Designing a minibinder against a metal uptake regulator

The starting design is a 63-residue minibinder that lays one of its strands alongside a strand of its target, the Fe2+ or Zn2+ uptake regulation protein from Clostridiaceae. All structures and outcomes here are computed rather than measured, with each effect on binding judged from how a predicted interface scores.

Target sequence: MDPRIERIQNILKEYNYKITEGRKEIIEIFVHYDDRHLKVNTIYDLIKDKISLPTVYRTIEILKHTGIINEIVINEERYYELKIYSRKCFHIHFKCDKCNTIYDCYDSWMMVKLLDEKEKIEKQYNTIIYDIVVILNGVCNKCRR

Starting design: RKKRIRYILEDKPEEEFDKIVEKLTELAKELKDENGNRLRLIISFRGKNKKGKNVLFVIIEIL

Residues numbered up to 63 below are the binder's, and higher numbers are the target's. The binder's second strand makes backbone hydrogen bonds along target residues Ile128 to Asn137. Beside this pairing, binder Phe45 and Phe57 rest between the target strand and a helix bearing Glu117, Ile121 and Tyr125.

Trial 1 combines p.Phe45Arg, p.Gly47Phe and p.Ile59His. Phe45 lies against target Glu117, Lys118, Ile121, Ile129 and Ile132, Gly47 skims Ile128 through Tyr130, and Ile59 touches Glu117. The variant is predicted to bind far worse. It cannot be placed reliably, plausibly because a charge enters a greasy patch or a ring crowds the paired strands.

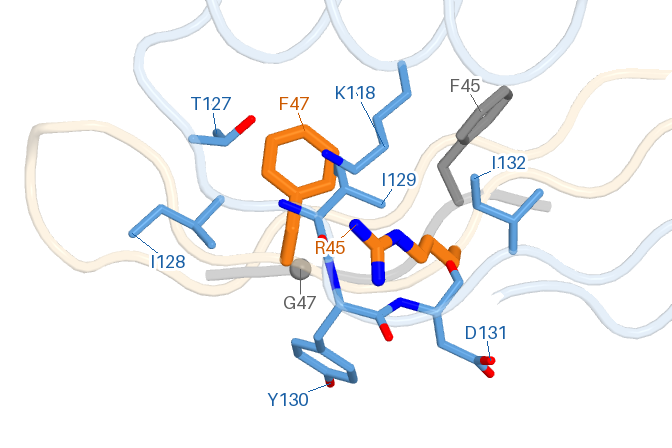
Overlaid on the earlier pose, p.Phe45Arg and p.Gly47Phe appear near target Ile129 and Ile132, with old side chains gray, new ones orange and target residues blue. Here and below, any dashes link polar atoms that lie close in one sampled model; the description keeps to bonds found in a majority of the models.

Trial 2 makes p.Arg6Phe and p.Thr25Val. Arg6, on the first strand, forms a salt bridge with target Glu117, while Thr25, on the binder's helix, grazes Ile135 and Asn137. This design is predicted to bind better and becomes the running best. Phe6 meets Ile121 and Tyr125, Val25 remains marginal, and binder Lys2 no longer sits near the like-charged Lys113. Added hydrophobic contact may explain the gain, though neither substitution is tested alone.

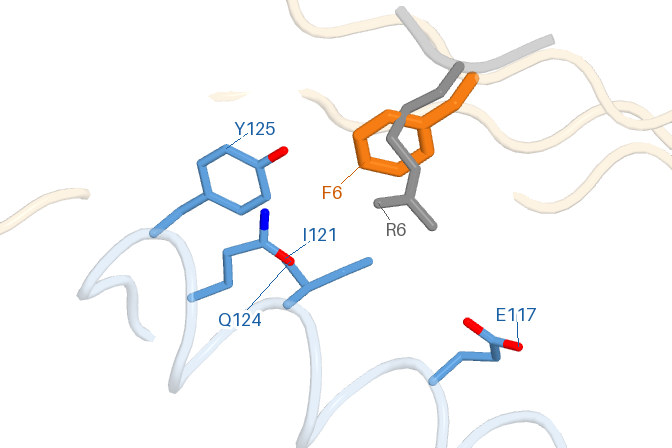
The substitution p.Arg6Phe is shown with target Glu117, Ile121 and Tyr125.

Trial 3 introduces p.Arg46Ile and p.Val55Leu. Arg46 bonds through its backbone to target Tyr130 and Asp131 and leans on Tyr130, while third-strand Val55 brushes Thr127. The pair is inferior by the score and is dropped. Ile46 keeps those interactions and adds packing with Asp131, and Leu55 meets Thr127 more fully, so the contacts do not explain the loss.

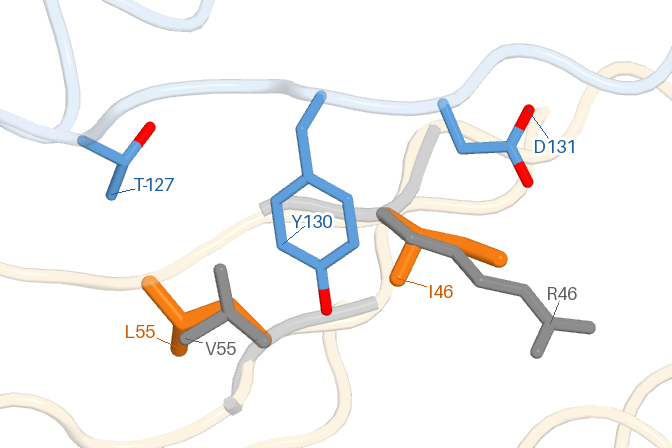
Target Thr127, Tyr130 and Asp131 accompany p.Arg46Ile and p.Val55Leu.

Trial 4 tries p.Gly47Ile and p.Val55Gln, at positions in light contact with target Thr127 through Tyr130. The variant is predicted to bind much more weakly, and its placement is uncertain. Both bulky replacements of Gly47 fare badly, suggesting little room there, although each comes with other changes.

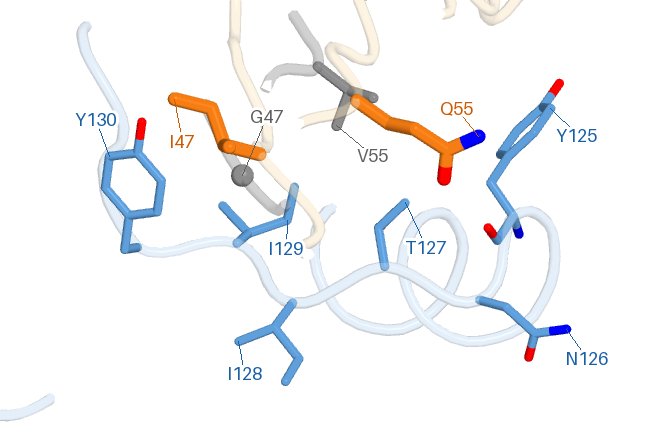
On the earlier pose, p.Gly47Ile and p.Val55Gln are drawn beside target Tyr125 through Tyr130.

Trial 5 pairs p.Glu14Met with p.Leu41Phe. Helical Glu14 hydrogen-bonds to target Tyr130, and Leu41 sits against Leu136. By the score, the result is far inferior. Met14 only grazes Tyr130, and although Phe41 still reaches Leu136, binder Ile42 and Arg46 lose their packing with Ile135 and Tyr130. The missing hydrogen bond or the larger ring could be responsible.

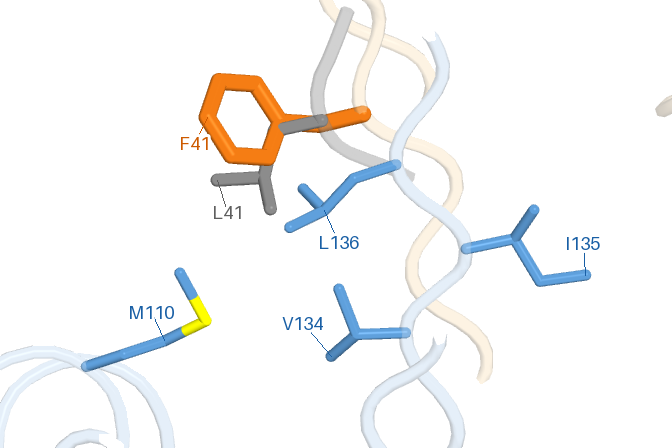
The substitution p.Leu41Phe appears with target Met110, Val134 and Leu136.

Trial 6 makes p.Arg4Ile, p.Arg40Tyr and p.Phe45Tyr. Arg4 pairs with target Glu117 while lying near Lys113, Arg40 pairs with Asp97 and bonds to the Asn137 backbone, and Phe45 occupies its hydrophobic patch. This variant is predicted to bind far worse. No dependable arrangement emerges, perhaps because salt bridges are removed or because a hydroxyl is costly to bury at position 45.

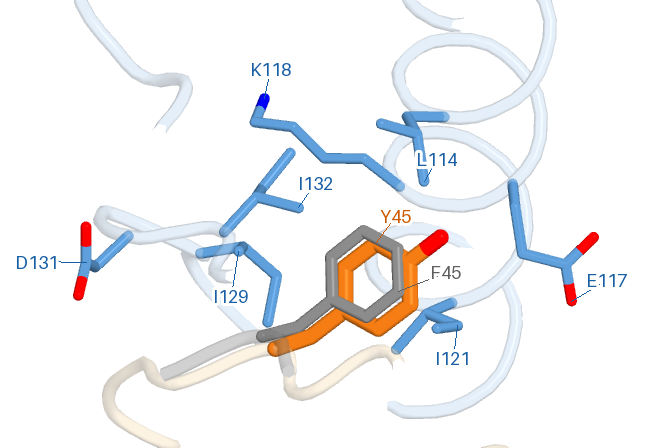
Target Ile121, Ile129 and Ile132 are drawn around p.Phe45Tyr.

Trial 7 alters consecutive strand residues with p.Leu41Ile, p.Ile42Val and p.Ile43Ala. The originals touch target Leu136, Ile135 and Leu114, respectively. The design is predicted to bind more tightly, and all three substitutions join the running best. Ile41 retains Leu136, Val42 keeps its backbone bond but not its packing, and Ala43 makes only faint contact. Elsewhere, binder Val25, Lys29 and Leu39 settle against Ile135, Asn137 and Phe94. Smaller side chains may let the binder seat more closely.

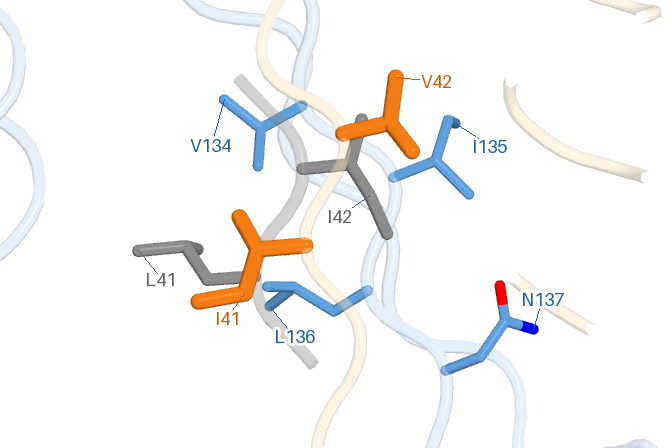
The substitutions p.Ile42Val and p.Leu41Ile are shown along target Val134 through Asn137.

Trial 8 brings p.Arg38Glu, p.Phe45Asn and p.Lys48Gln. Arg38 skims target Asn137 and Gly138, Phe45 lies between helix and strand, and Lys48 bonds to the Ile128 backbone and touches Tyr130. The variant is far inferior by the score. Its contacts cannot be read with confidence, but a small, polar asparagine seems ill suited to cover the isoleucines beneath Phe45.

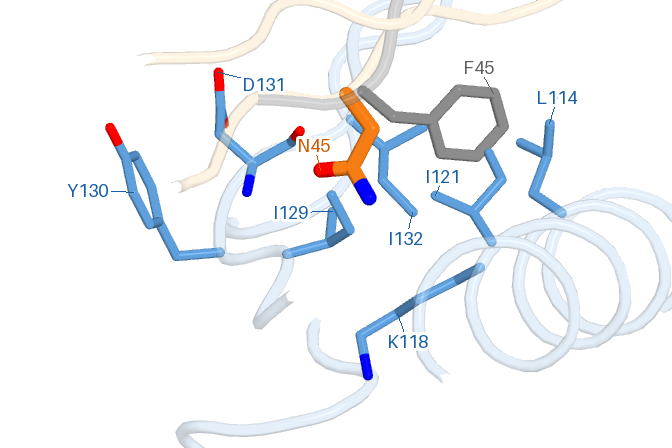
Superimposed on the earlier pose, p.Phe45Asn appears with target Ile121, Ile129 and Ile132.

Trial 9 tests p.Ile41Asp and p.Phe57Met. Ile41 contacts target Leu136, while Phe57 spans Ile121, Tyr125, Thr127 and Ile129. The pair is predicted to bind much worse, and no trustworthy complex results. A charge beside leucine and the loss of a broad ring are both plausible causes.

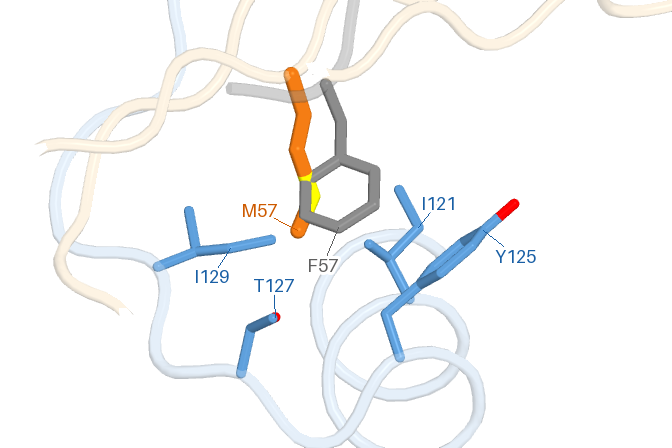
The substitution p.Phe57Met is drawn with target Ile121, Tyr125, Thr127 and Ile129.

Trial 10 combines p.Phe45Tyr, p.Lys50Glu and p.Ile59Arg. Phe45 and Ile59 both touch target Glu117, and Lys50, in a loop, touches Asn126. This design is predicted to bind far more weakly. Its position on the target is unresolved. The tyrosine hydroxyl is again a suspect, as are the altered charges.

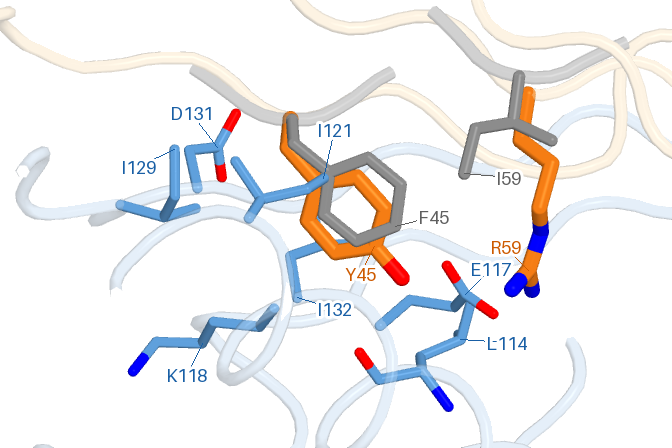
Laid over the earlier pose, p.Phe45Tyr and p.Ile59Arg appear near target Glu117 and Ile121.

Trial 11 makes p.Phe45His and p.Phe57Trp, replacing rings that share target Ile121 and Ile129. The outcome is far inferior by the score, with no reliable placement. Aromatic character alone seems insufficient, since histidine is more polar than phenylalanine and tryptophan is larger.

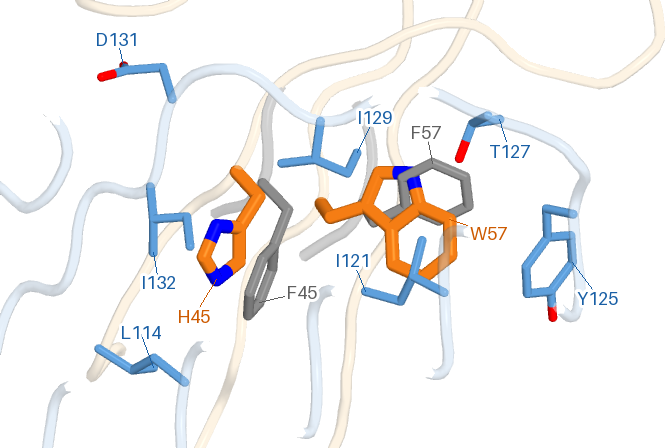
Target Ile121, Tyr125 and Ile129 frame p.Phe45His and p.Phe57Trp, overlaid on the earlier pose.

Trial 12 introduces p.Lys3Glu, p.Arg40Ser and p.Ile60Thr. Of the old residues, only Arg40 consistently engages the target, at Asp97 and Asn137. The variant is predicted to bind far worse. Ser40 still hydrogen-bonds to Asn137, but the salt bridge is gone and binder Leu39 leaves Phe94. The other substitutions might act indirectly, by disturbing the binder's own sheet.

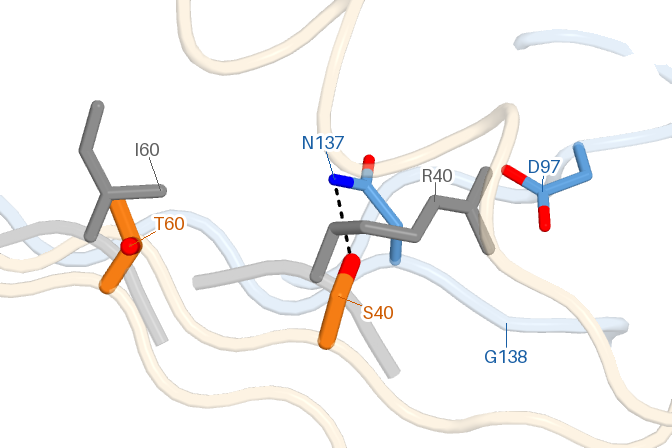
The substitutions p.Arg40Ser and p.Ile60Thr are shown with target Asp97, Asn137 and Gly138.

Trial 13 tries p.Leu39Met and p.Ile41Pro. Both old residues touch target Leu136, and Leu39 also reaches Phe94. The design is predicted to bind much more weakly. Met39 makes no lasting contact, while Pro41 still meets Leu136. Despite some new contacts elsewhere, hydrogen bonds from binder Arg40 to Asn137 and Ser44 to Val133 are lost. Proline, with its constrained backbone and no amide hydrogen, probably distorts the strand.

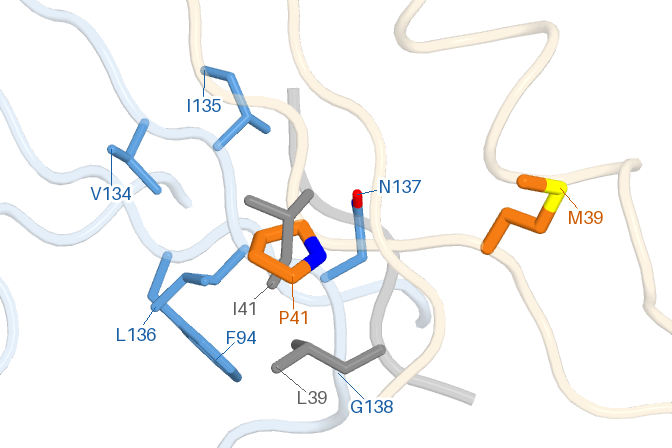
Target Phe94, Leu136 and Asn137 appear beside p.Ile41Pro and p.Leu39Met.

Trial 14 makes p.Phe6Leu and p.Ile59Leu, where the old residues rest on target Tyr125 and Glu117. By the score, this pair is far inferior. Leu6 touches Ile121 and Tyr125, and Leu59 keeps Glu117. Binder Val25 and Leu39 lose their hold on Ile135 and Phe94, but other contacts form, so the size of the drop is unexplained.

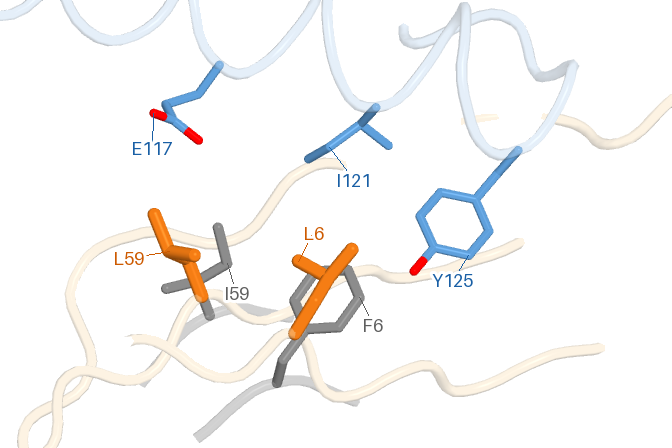
The substitutions p.Phe6Leu and p.Ile59Leu are drawn with target Glu117, Ile121 and Tyr125.

Trial 15 pairs p.Val25Gln with p.Arg40Ser. In the running best, still the design from trial 7, Val25 touches target Ile135 and Arg40 engages Asp97 and Asn137. The variant is superior by the score and is carried forward. Gln25 keeps Ile135 and Ser40 keeps the backbone bond, while binder Lys29 and Lys32 now form salt bridges with Asp97. A shorter residue at position 40 may admit these lysines, but trial 12 shows that serine does not guarantee a gain.

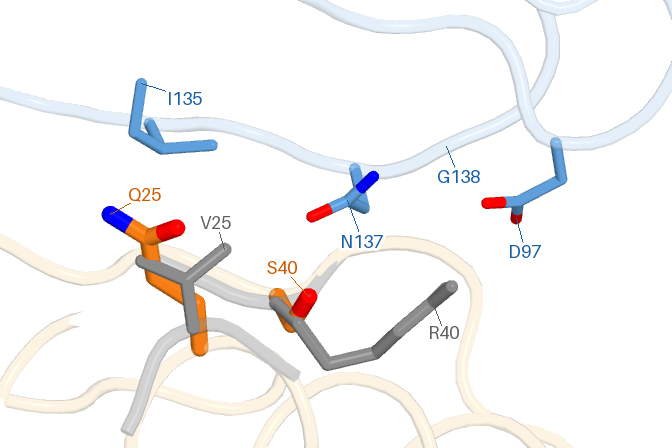
Target Asp97, Ile135 and Asn137 are shown with p.Arg40Ser and p.Val25Gln.

Trial 16 tests p.Glu14Asn and p.Lys32Arg. Glu14 hydrogen-bonds to target Tyr130, and Lys32 pairs with Asp97 and touches Asn137. The design is predicted to bind worse and is set aside. Asn14 scarcely reaches Tyr130, Arg32 holds no persistent contact, and Lys29 loses its salt bridge, though Gln25 gains a hydrogen bond to Asn137. Reach and shape appear to matter as well as charge.

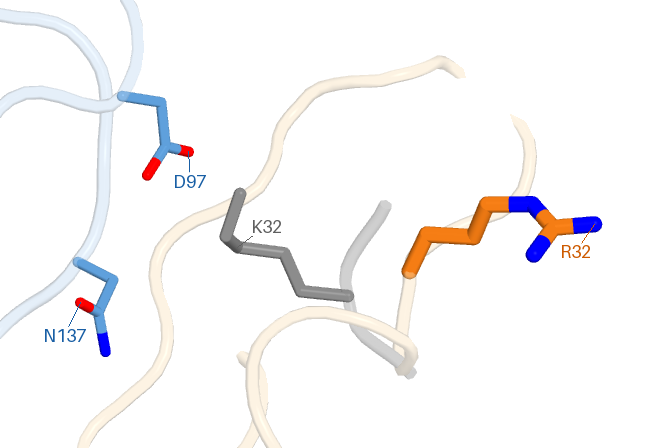
The substitution p.Lys32Arg appears with target Asp97 and Asn137.

The best design overall comes from trial 15 and is predicted to bind far better than the start, with a confidently modelled interface. It carries p.Arg6Phe, p.Thr25Gln, p.Arg40Ser, p.Leu41Ile, p.Ile42Val and p.Ile43Ala.

Final design: RKKRIFYILEDKPEEEFDKIVEKLQELAKELKDENGNRLSIVASFRGKNKKGKNVLFVIIEIL

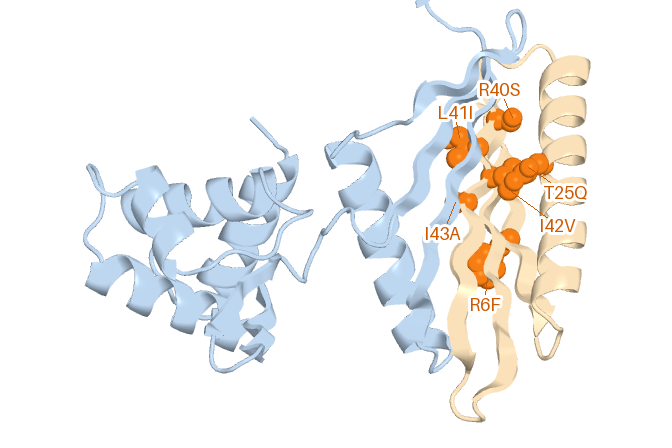
The whole final complex shows the target in pale blue and the binder in pale orange, with side chains changed from the start as orange spheres.

For this target, the predictions favor a regular binder strand that pairs through the backbones of positions 40, 42, 44, 46 and 48, with compact side chains at 40, 42 and 43 and a branched aliphatic residue at 41 against target Leu136. They favor phenylalanines at binder positions 6, 45 and 57 over the hydrophobic surface formed by target Ile121, Tyr125, Ile129 and Ile132. Around that core, they favor glutamate at 14 for target Tyr130, glutamine at 25 against Ile135, and lysines at 29 and 32 for Asp97.

The predictions disfavor polar or charged groups at binder position 45, bulk at 47, and aspartate, proline or phenylalanine at 41. Because every trial changes several residues together, each of these single-position preferences remains an inference.